# Fitting an antibody to a Mesoflavibacter endonuclease domain

An arginine projects from a helix of the target, touching both chains of the starting antibody. The target is an endonuclease domain-containing protein from an unclassified Mesoflavibacter, possibly just one domain of it, and the binder is an antibody Fv.

Target sequence: MYRKRIHSKTELKGLRAELRQSLTPAEAFLWSHLKAKQFHDLRFNRQHSIGYYIVDFYCAKLKLIIELDGEVHNNAVQAEKDQLRTNYLNSLGYTVIRFENKMVFDNLTSVFRSLEEYIS

Starting design: VH: EVQLQESGPSLVKPSQTLSLTCSVTGVSVRTRLLNWIRKFPGNKFEYMGYILGKTLIDYNPSLKSRISFTRDTSKNQFYLKLNSVTTEDTATYYCAINLLKIWGAGTTVTVSS VL: DVVMTQSPVSLPVSLGDQASISCRSSQSLLDINGNSLLHWFLQKPGQSPKLLIYKASNRASGVPDRFSGSGSGTDFTFKISRVEAEDLGVYFCFQSYGQQVTFGGGTKLEIK

Predicted starting complex, target first:
Amino acid sequence: MYRKRIHSKTELKGLRAELRQSLTPAEAFLWSHLKAKQFHDLRFNRQHSIGYYIVDFYCAKLKLIIELDGEVHNNAVQAEKDQLRTNYLNSLGYTVIRFENKMVFDNLTSVFRSLEEYIS
Amino acid sequence: EVQLQESGPSLVKPSQTLSLTCSVTGVSVRTRLLNWIRKFPGNKFEYMGYILGKTLIDYNPSLKSRISFTRDTSKNQFYLKLNSVTTEDTATYYCAINLLKIWGAGTTVTVSS
Amino acid sequence: DVVMTQSPVSLPVSLGDQASISCRSSQSLLDINGNSLLHWFLQKPGQSPKLLIYKASNRASGVPDRFSGSGSGTDFTFKISRVEAEDLGVYFCFQSYGQQVTFGGGTKLEIK
Repeated sequence: MYRKRIHSKTELKGLRAELRQSLTPAEAFLWSHLKAKQFHDLRFNRQHSIGYYIVDFYCAKLKLIIELDGEVHNNAVQAEKDQLRTNYLNSLGYTVIRFENKMVFDNLTSVFRSLEEYIS
Repeated sequence: EVQLQESGPSLVKPSQTLSLTCSVTGVSVRTRLLNWIRKFPGNKFEYMGYILGKTLIDYNPSLKSRISFTRDTSKNQFYLKLNSVTTEDTATYYCAINLLKIWGAGTTVTVSS
Repeated sequence: DVVMTQSPVSLPVSLGDQASISCRSSQSLLDINGNSLLHWFLQKPGQSPKLLIYKASNRASGVPDRFSGSGSGTDFTFKISRVEAEDLGVYFCFQSYGQQVTFGGGTKLEIK
């Protein structure tokens, strides 16, 4: 529930441990196909701290962040917060790609095809 | 270098099963989204479906009752079977990976009595 | 399924002219990231398909800058600013937004 909130360094460490044991159903489903280098031989980490944020999934080799979003973007305030978060992570050299939870369940192939665009 | 090559019969009789092989070099079929596509006479492409890993398989609904995909990670190959073919299945068949960026050379299959 | 409508079917041009090809989808291809998941490829006679443009406007590696794409959502345009002889072939759009990839009907580029 805290993914968009900035936390202290010690608070983030404790929160990371808790979140690793408490994935949402969509996060668990996507993780089952990313873990153990089973997608393009890439290592992904889940619930990783980068700067002020804890991100859902991270691939160091690609500097790629994957965020799963359970909310429909029909709220201007939420859209601005997402853009500020993305701008911050981009300024640190990371690429952020987002997927709705519904996409993960219903159109998983589209998720993987989108990820392949970042794999050279 | 990543390469894909289709192989199989060039002529199949109506009502028979078409079996095609895609041989892959340079990457493992175990970790790739594996696609089959066909091109009909007249330049019409049709996506046939995909396989990813052990459990993610989806077929074009128009083919769902007749088609199956499998793979053999030890041979680094993946396969297409299309049952009960008709002359309308005459096409050039392609395998592809990486958002359809890397394609095989294609193999032309004619369904004729 | 997402229906892709491509026009024209045949496009005769003179060398050095601009070529323009239209692709329309039956539903929006815009994802949550603001990307339109619409792509363009060329198939030259006797060759495998070659990706030219991805996500509506991005040139694939090694593709000359005379090739460009534009548009968003449902309406897309592919252009060649100055047609060269090696550009002959059939151009296709396809979408990767839906569960199944679907293709436009193709545009045959012919030199007059």

All structures and binding effects described here come from a structure prediction model, not from experiments. Binder residues carry H: for the heavy chain or L: for the light chain, while target residues have no prefix. Numbering runs sequentially along each chain and follows no antibody scheme.

## 1. Candidate H:L52A

Problem: What happens when H:L52A trims a CDR-H2 leucine of the starting design to alanine?

Solution: Predicted binding is weaker. H:Leu52 rests against Phe112 on a target helix, whereas alanine keeps no consistent contact with the target. H:Leu33 now touches Phe112, but this apparently does not replace the hydrophobic cover that was removed. The starting design stays.

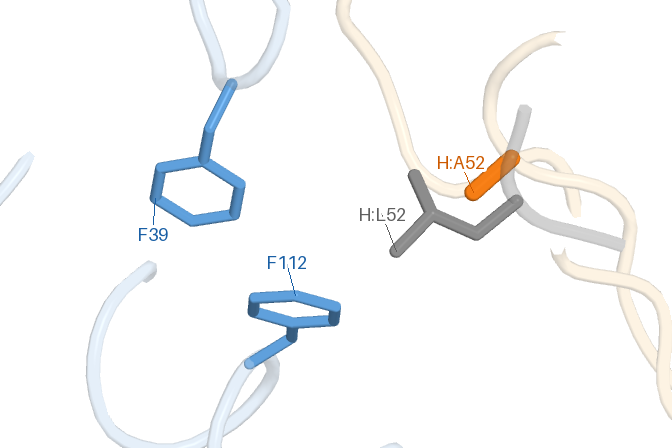
H:L52A near Phe39 and Phe112, with the old side chain in gray, the new one in orange and target residues in blue. Dashes in these pictures mark polar contacts in a single prediction; the text counts only contacts that most of the models share.

## 2. Candidate H:L99D

Problem: H:L99D puts a negative charge in place of a CDR-H3 leucine. How does the design fare?

Solution: It is predicted to bind worse, and the mutation is dropped. H:Leu99 lies against Arg113 and hydrogen-bonds through its backbone to Glu116. Aspartate forms a salt bridge and hydrogen bonds with Arg113, but also sits against the like-charged Glu116. Meanwhile, Asp41 loses its contacts with H:Thr31 and its salt bridge with H:Arg32. Repulsion and these losses may outweigh the new ion pair.

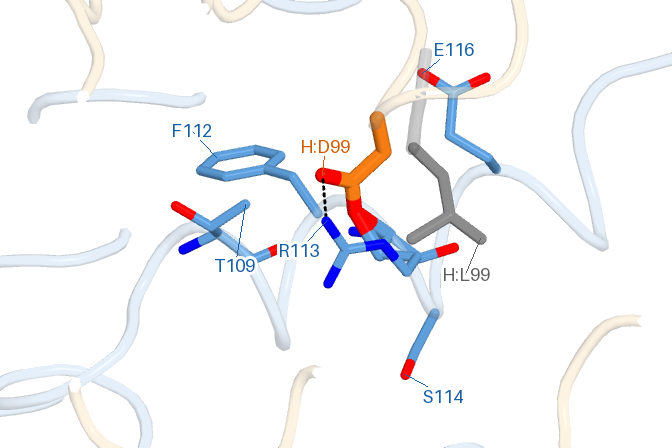
H:L99D near Phe112, Arg113 and Glu116, with the old binder overlaid on the new pose.

## 3. Candidate H:R30N

Problem: What follows from H:R30N, which exchanges a CDR-H1 arginine for neutral asparagine?

Solution: Predicted affinity is about the same. Either side chain only grazes Gln38 in a target loop, so this design seems to depend little on length or charge here. H:Arg30 is retained.

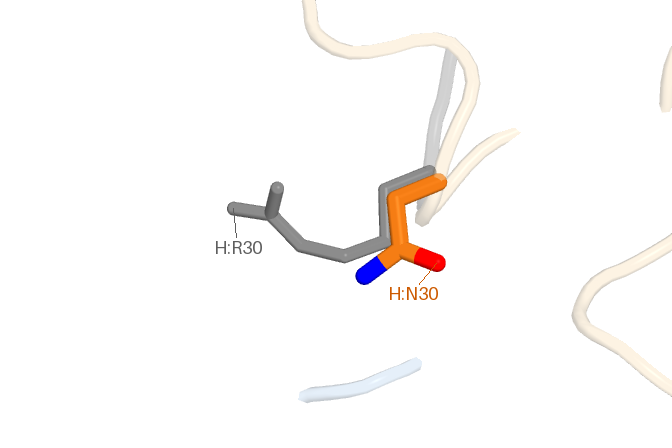
H:R30N, with no target residue near enough to be drawn.

## 4. Candidate H:L52I

Problem: H:L52I replaces the CDR-H2 leucine with its isomer. What does the model make of it?

Solution: By the model, this candidate is less likely to bind. Isoleucine still touches Phe112 and adds Leu108, while H:Leu33 reaches Arg113. However, H:Thr31 loses its hydrogen bond to Asp41, and L:Val101 parts from Arg113. Branching closer to the backbone may shift how the antibody sits. Leucine stays.

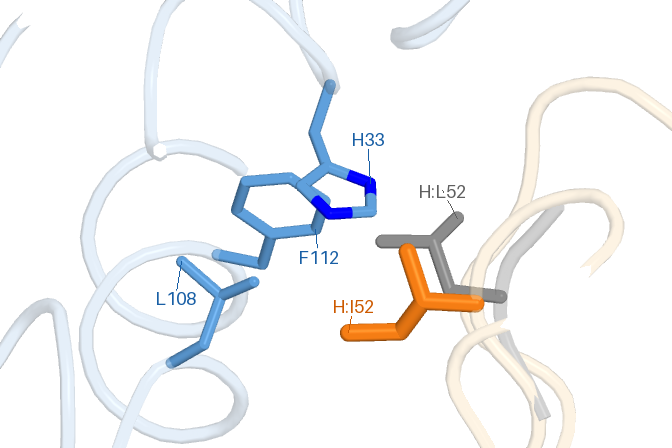
H:L52I near His33, Leu108 and Phe112, with the old binder overlaid on the new pose.

## 5. Candidate H:N98R/L:Q99K

Problem: H:N98R/L:Q99K adds positive charge to both CDR-H3 and CDR-L3. How does it compare with the starting design?

Solution: Predicted binding is stronger, and both mutations carry forward in the best design so far. H:Asn98 only brushes His40 and Glu116. The longer arginine lies against Glu116 and hydrogen-bonds to the backbone of Glu116 and Ile119. This is the end of a helix, where exposed carbonyl oxygens suit a positively charged donor.

L:Lys99, like the glutamine before it, makes only glancing contact around Asp106 and Asn107. Elsewhere, the backbone hydrogen bond from L:Tyr97 to Ser110 disappears, as does the contact of L:Val101 with Arg113. The new bonds point toward the arginine, but this candidate cannot separate the two mutations.

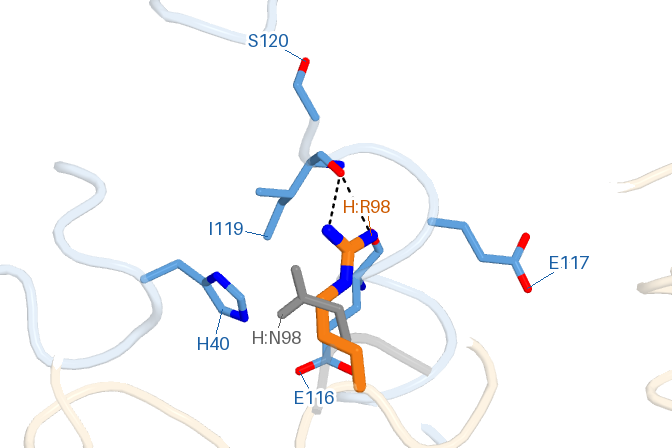
H:N98R near His40, Glu116, Glu117 and Ile119.

## 6. Candidate L:I32V

Problem: What is the effect of shortening a CDR-L1 side chain by one carbon with L:I32V?

Solution: Predicted binding hardly changes. L:Ile32 touches Asp69, Arg98, Phe99 and Glu100 on the target's strands. Valine keeps Arg98 and Glu100, and L:Val101 regains Arg113. A smaller hydrophobic group appears sufficient but offers no advantage, so isoleucine remains.

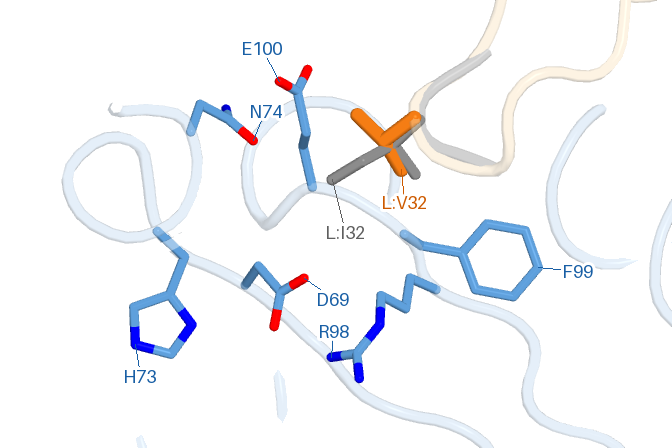
L:I32V near Asp69, Arg98, Phe99 and Glu100.

## 7. Candidate H:L52F

Problem: H:L52F brings an aromatic ring into CDR-H2. Where does that leave predicted affinity?

Solution: It stays roughly level. In the best design so far, H:Leu52 nestles against Phe39 and Phe112, and phenylalanine does likewise, while H:Leu33 gains contact with Thr109 and Phe112. Taken with alanine and isoleucine, this suggests a preference for hydrophobic bulk without a branch next to the backbone. Leucine is kept.

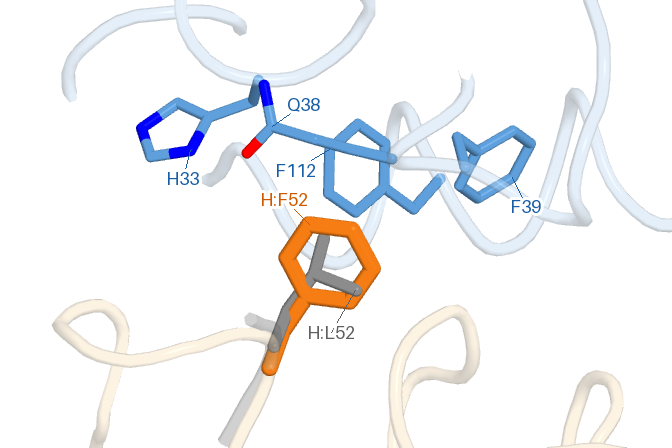
H:L52F near His33, Gln38, Phe39 and Phe112.

## 8. Candidate L:S96Y

Problem: How does the design respond when L:S96Y turns a small CDR-L3 serine into tyrosine?

Solution: It is predicted to bind about equally well. The backbone hydrogen bond to Ser110 survives, and tyrosine adds packing against Arg113 and a hydrogen bond to Glu117. L:Ile32 loses touch with Asp69. The contacts do not clearly explain why the additions bring no benefit. Serine stays.

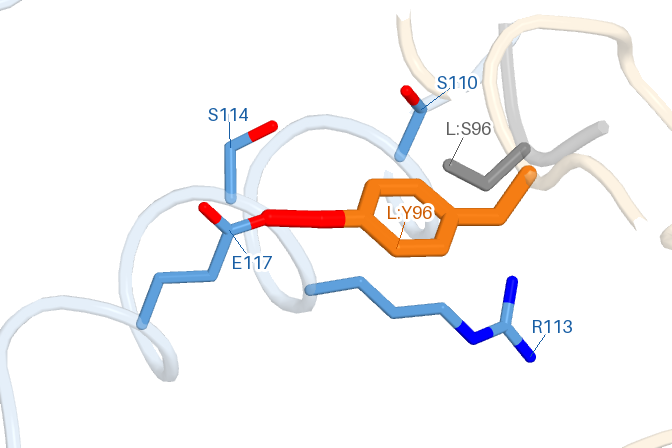
L:S96Y near Ser110, Arg113, Ser114 and Glu117.

## 9. Candidate L:L37H

Problem: L:L37H substitutes a polar ring for a CDR-L1 leucine. What is the result?

Solution: The model finds binding about as likely as before. Leucine skims Ser110 and Ser114, and histidine is similarly loose against Ser114 and Glu117. Changes elsewhere may cancel: hydrogen bonds appear from H:Tyr50 to Thr109 and from the L:Tyr97 backbone to Ser110, while H:Arg98 loses its bond to the Glu116 backbone and L:Ile32 leaves Asp69. The mutation is not adopted.

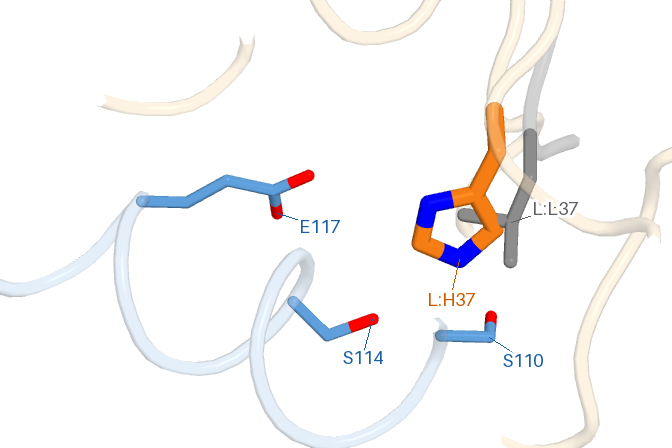
L:L37H near Ser110, Ser114 and Glu117.

## 10. Candidate H:T31H/H:L99D

Problem: What happens when H:T31H/H:L99D combines a histidine in CDR-H1 with the aspartate in CDR-H3?

Solution: Predicted affinity is far lower, and neither mutation is kept. Histidine preserves the threonine's packing and hydrogen bonds in the loop around His40 and adds Phe39. Aspartate touches Arg113, as leucine does, but this time forms no salt bridge. Both H:Arg30 and H:Arg32 lose their salt bridges to Asp41, and H:Arg98 loses its bond to the Glu116 backbone.

H:L99D also disturbs the Asp41 contacts in candidate 2, so it plausibly contributes. The histidine is never tried alone, and its share is unknown.

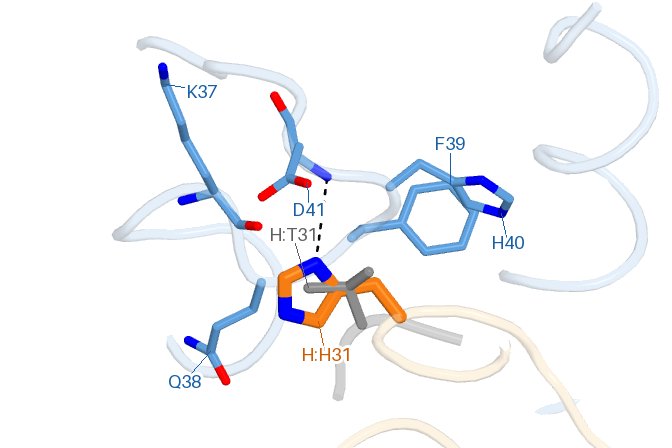
H:T31H near Gln38, Phe39, His40 and Asp41.

## 11. Candidate H:R98A

Problem: H:R98A reduces the CDR-H3 arginine to alanine. How does this compare with the best design so far?

Solution: The candidate is predicted to bind much worse. Alanine makes a backbone hydrogen bond to Glu116, but cannot reproduce the arginine's reach to the backbone of Glu116 and Ile119. The salt bridge from H:Arg32 to Asp41 also goes, although L:Val101 regains Arg113. Because L:Lys99 is still present, this comparison isolates H:Arg98 as important to predicted binding. Arginine stays.

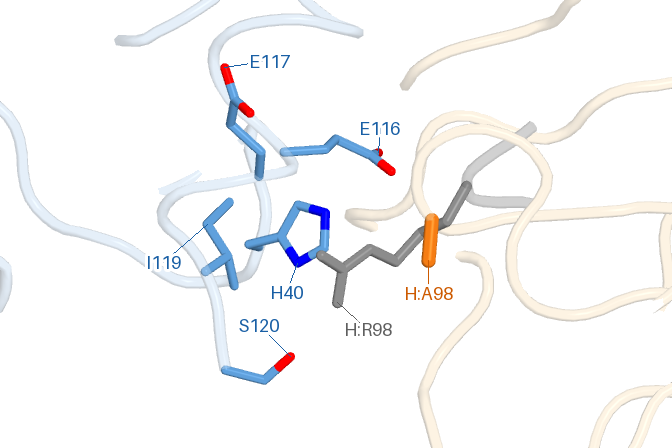
H:R98A near His40, Glu116, Glu117 and Ile119.

## 12. Candidate H:Y50D

Problem: What comes of H:Y50D, which trades a CDR-H2 tyrosine for a short acidic side chain?

Solution: Predicted affinity is higher, making this the best design so far. Aspartate keeps the tyrosine's contact with Thr109 and adds a salt bridge to Arg113. H:Leu33 settles against Phe112 and Arg113, and H:Thr55 hydrogen-bonds to His33, though L:Ile32 loses Asp69.

Charge pairing probably helps, and removing the ring may let neighbors fit more closely. Unlike the aspartate in candidate 2, this one pairs with Arg113 without pressing on Glu116 or costing contacts at Asp41.

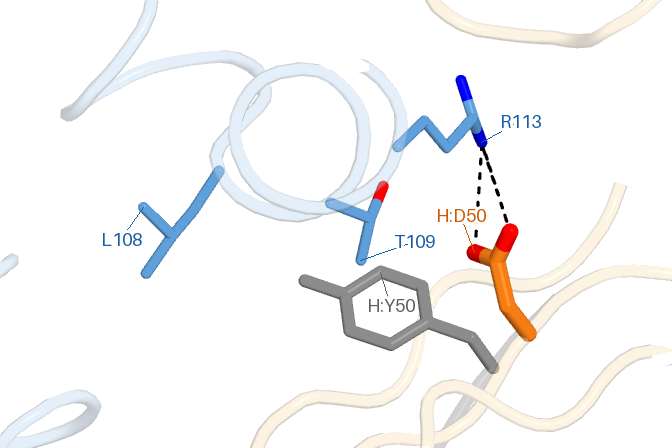
H:Y50D near Leu108, Thr109 and Arg113.

## 13. Candidate H:L33K/H:D50T

Problem: H:L33K/H:D50T places lysine in CDR-H1 and threonine in CDR-H2. What does the model predict?

Solution: Predicted binding is much weaker. Threonine still touches Thr109 but cannot form the salt bridge to Arg113. Lysine retains the leucine's contact with Phe112 but not with Arg113. H:Leu52 leaves Phe39 and Phe112 for Thr109, and H:Leu99 gains a backbone hydrogen bond to Glu116.

Removing an acid and adding a base near Arg113 is probably unfavorable, as is disturbing the hydrophobic patch. The blame cannot be assigned to either mutation alone, and both are discarded.

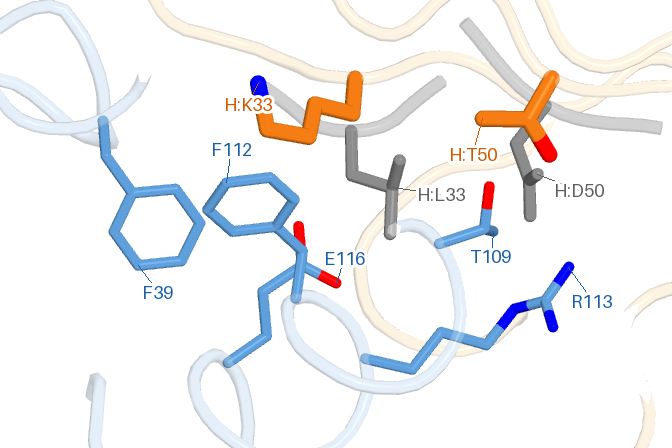
H:L33K/H:D50T near Phe39, Thr109, Phe112 and Arg113.

## 14. Candidate L:I32S

Problem: How does a small polar side chain in CDR-L1, introduced by L:I32S, affect the design?

Solution: The model makes it less likely to bind. Serine keeps the isoleucine's contact with Arg98 and hydrogen-bonds to that residue's backbone. However, L:Asn33 loses its own bond to that backbone and its contact with Ile97, and H:Thr31 leaves Phe39. New contacts from L:Asp31 to Tyr118 and from H:Leu99 to Glu116 apparently do not compensate. Since valine is tolerated, a hydrophobic group here may help position L:Asn33. Isoleucine is retained.

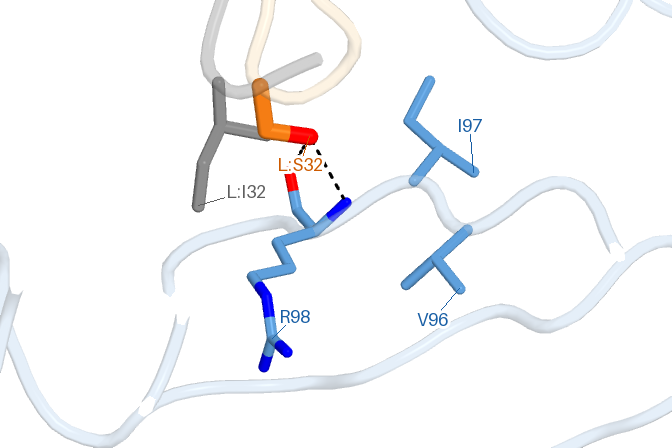
L:I32S near Val96, Ile97 and Arg98, with the old binder overlaid on the new pose.

## What the predictions favor

The best design overall is candidate 12, carrying H:Y50D/H:N98R/L:Q99K. It is predicted to bind better than the starting design, and its interface is modelled with confidence.

Final design: VH: EVQLQESGPSLVKPSQTLSLTCSVTGVSVRTRLLNWIRKFPGNKFEYMGDILGKTLIDYNPSLKSRISFTRDTSKNQFYLKLNSVTTEDTATYYCAIRLLKIWGAGTTVTVSS VL: DVVMTQSPVSLPVSLGDQASISCRSSQSLLDINGNSLLHWFLQKPGQSPKLLIYKASNRASGVPDRFSGSGSGTDFTFKISRVEAEDLGVYFCFQSYGKQVTFGGGTKLEIK

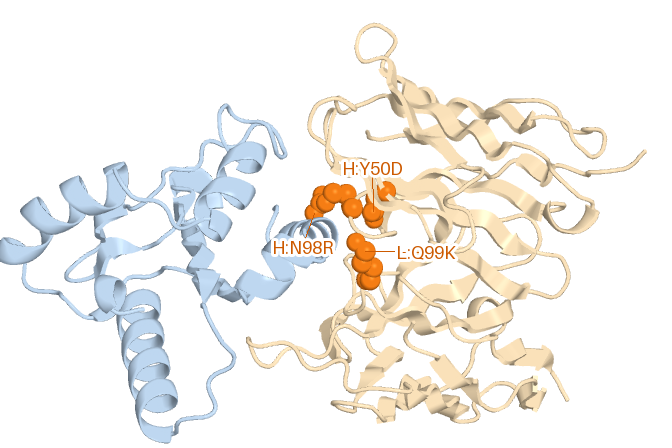
The whole final complex, with the target in pale blue, the binder in pale orange and side chains that differ from the start as orange spheres.

Along the target helix, the predictions favor precisely placed charges. Arg113 suits a short acid at H:Asp50, joined in the final design by a salt bridge from H:Asp58. The helix end at Glu116 and Ile119 suits the long, positive hydrogen-bond donor H:Arg98.

Around Phe39 and Phe112, they favor hydrophobic cover from H:Leu33, H:Leu56 and H:Leu52, where phenylalanine also serves. The loop at His40 and Asp41 takes polar and basic partners, notably H:Thr31 and H:Arg32. At the strand bearing Arg98, isoleucine or valine suits L:32, beside the hydrogen-bonding L:Asn33.

The predictions argue against alanine or isoleucine at H:52, alanine at H:98, aspartate at H:99, serine at L:32, and lysine at H:33 combined with loss of the acid at H:50. Overall, they favor a binder that pairs with Arg113 and grips the helix end while keeping the aromatic patch covered and the Asp41 contacts intact.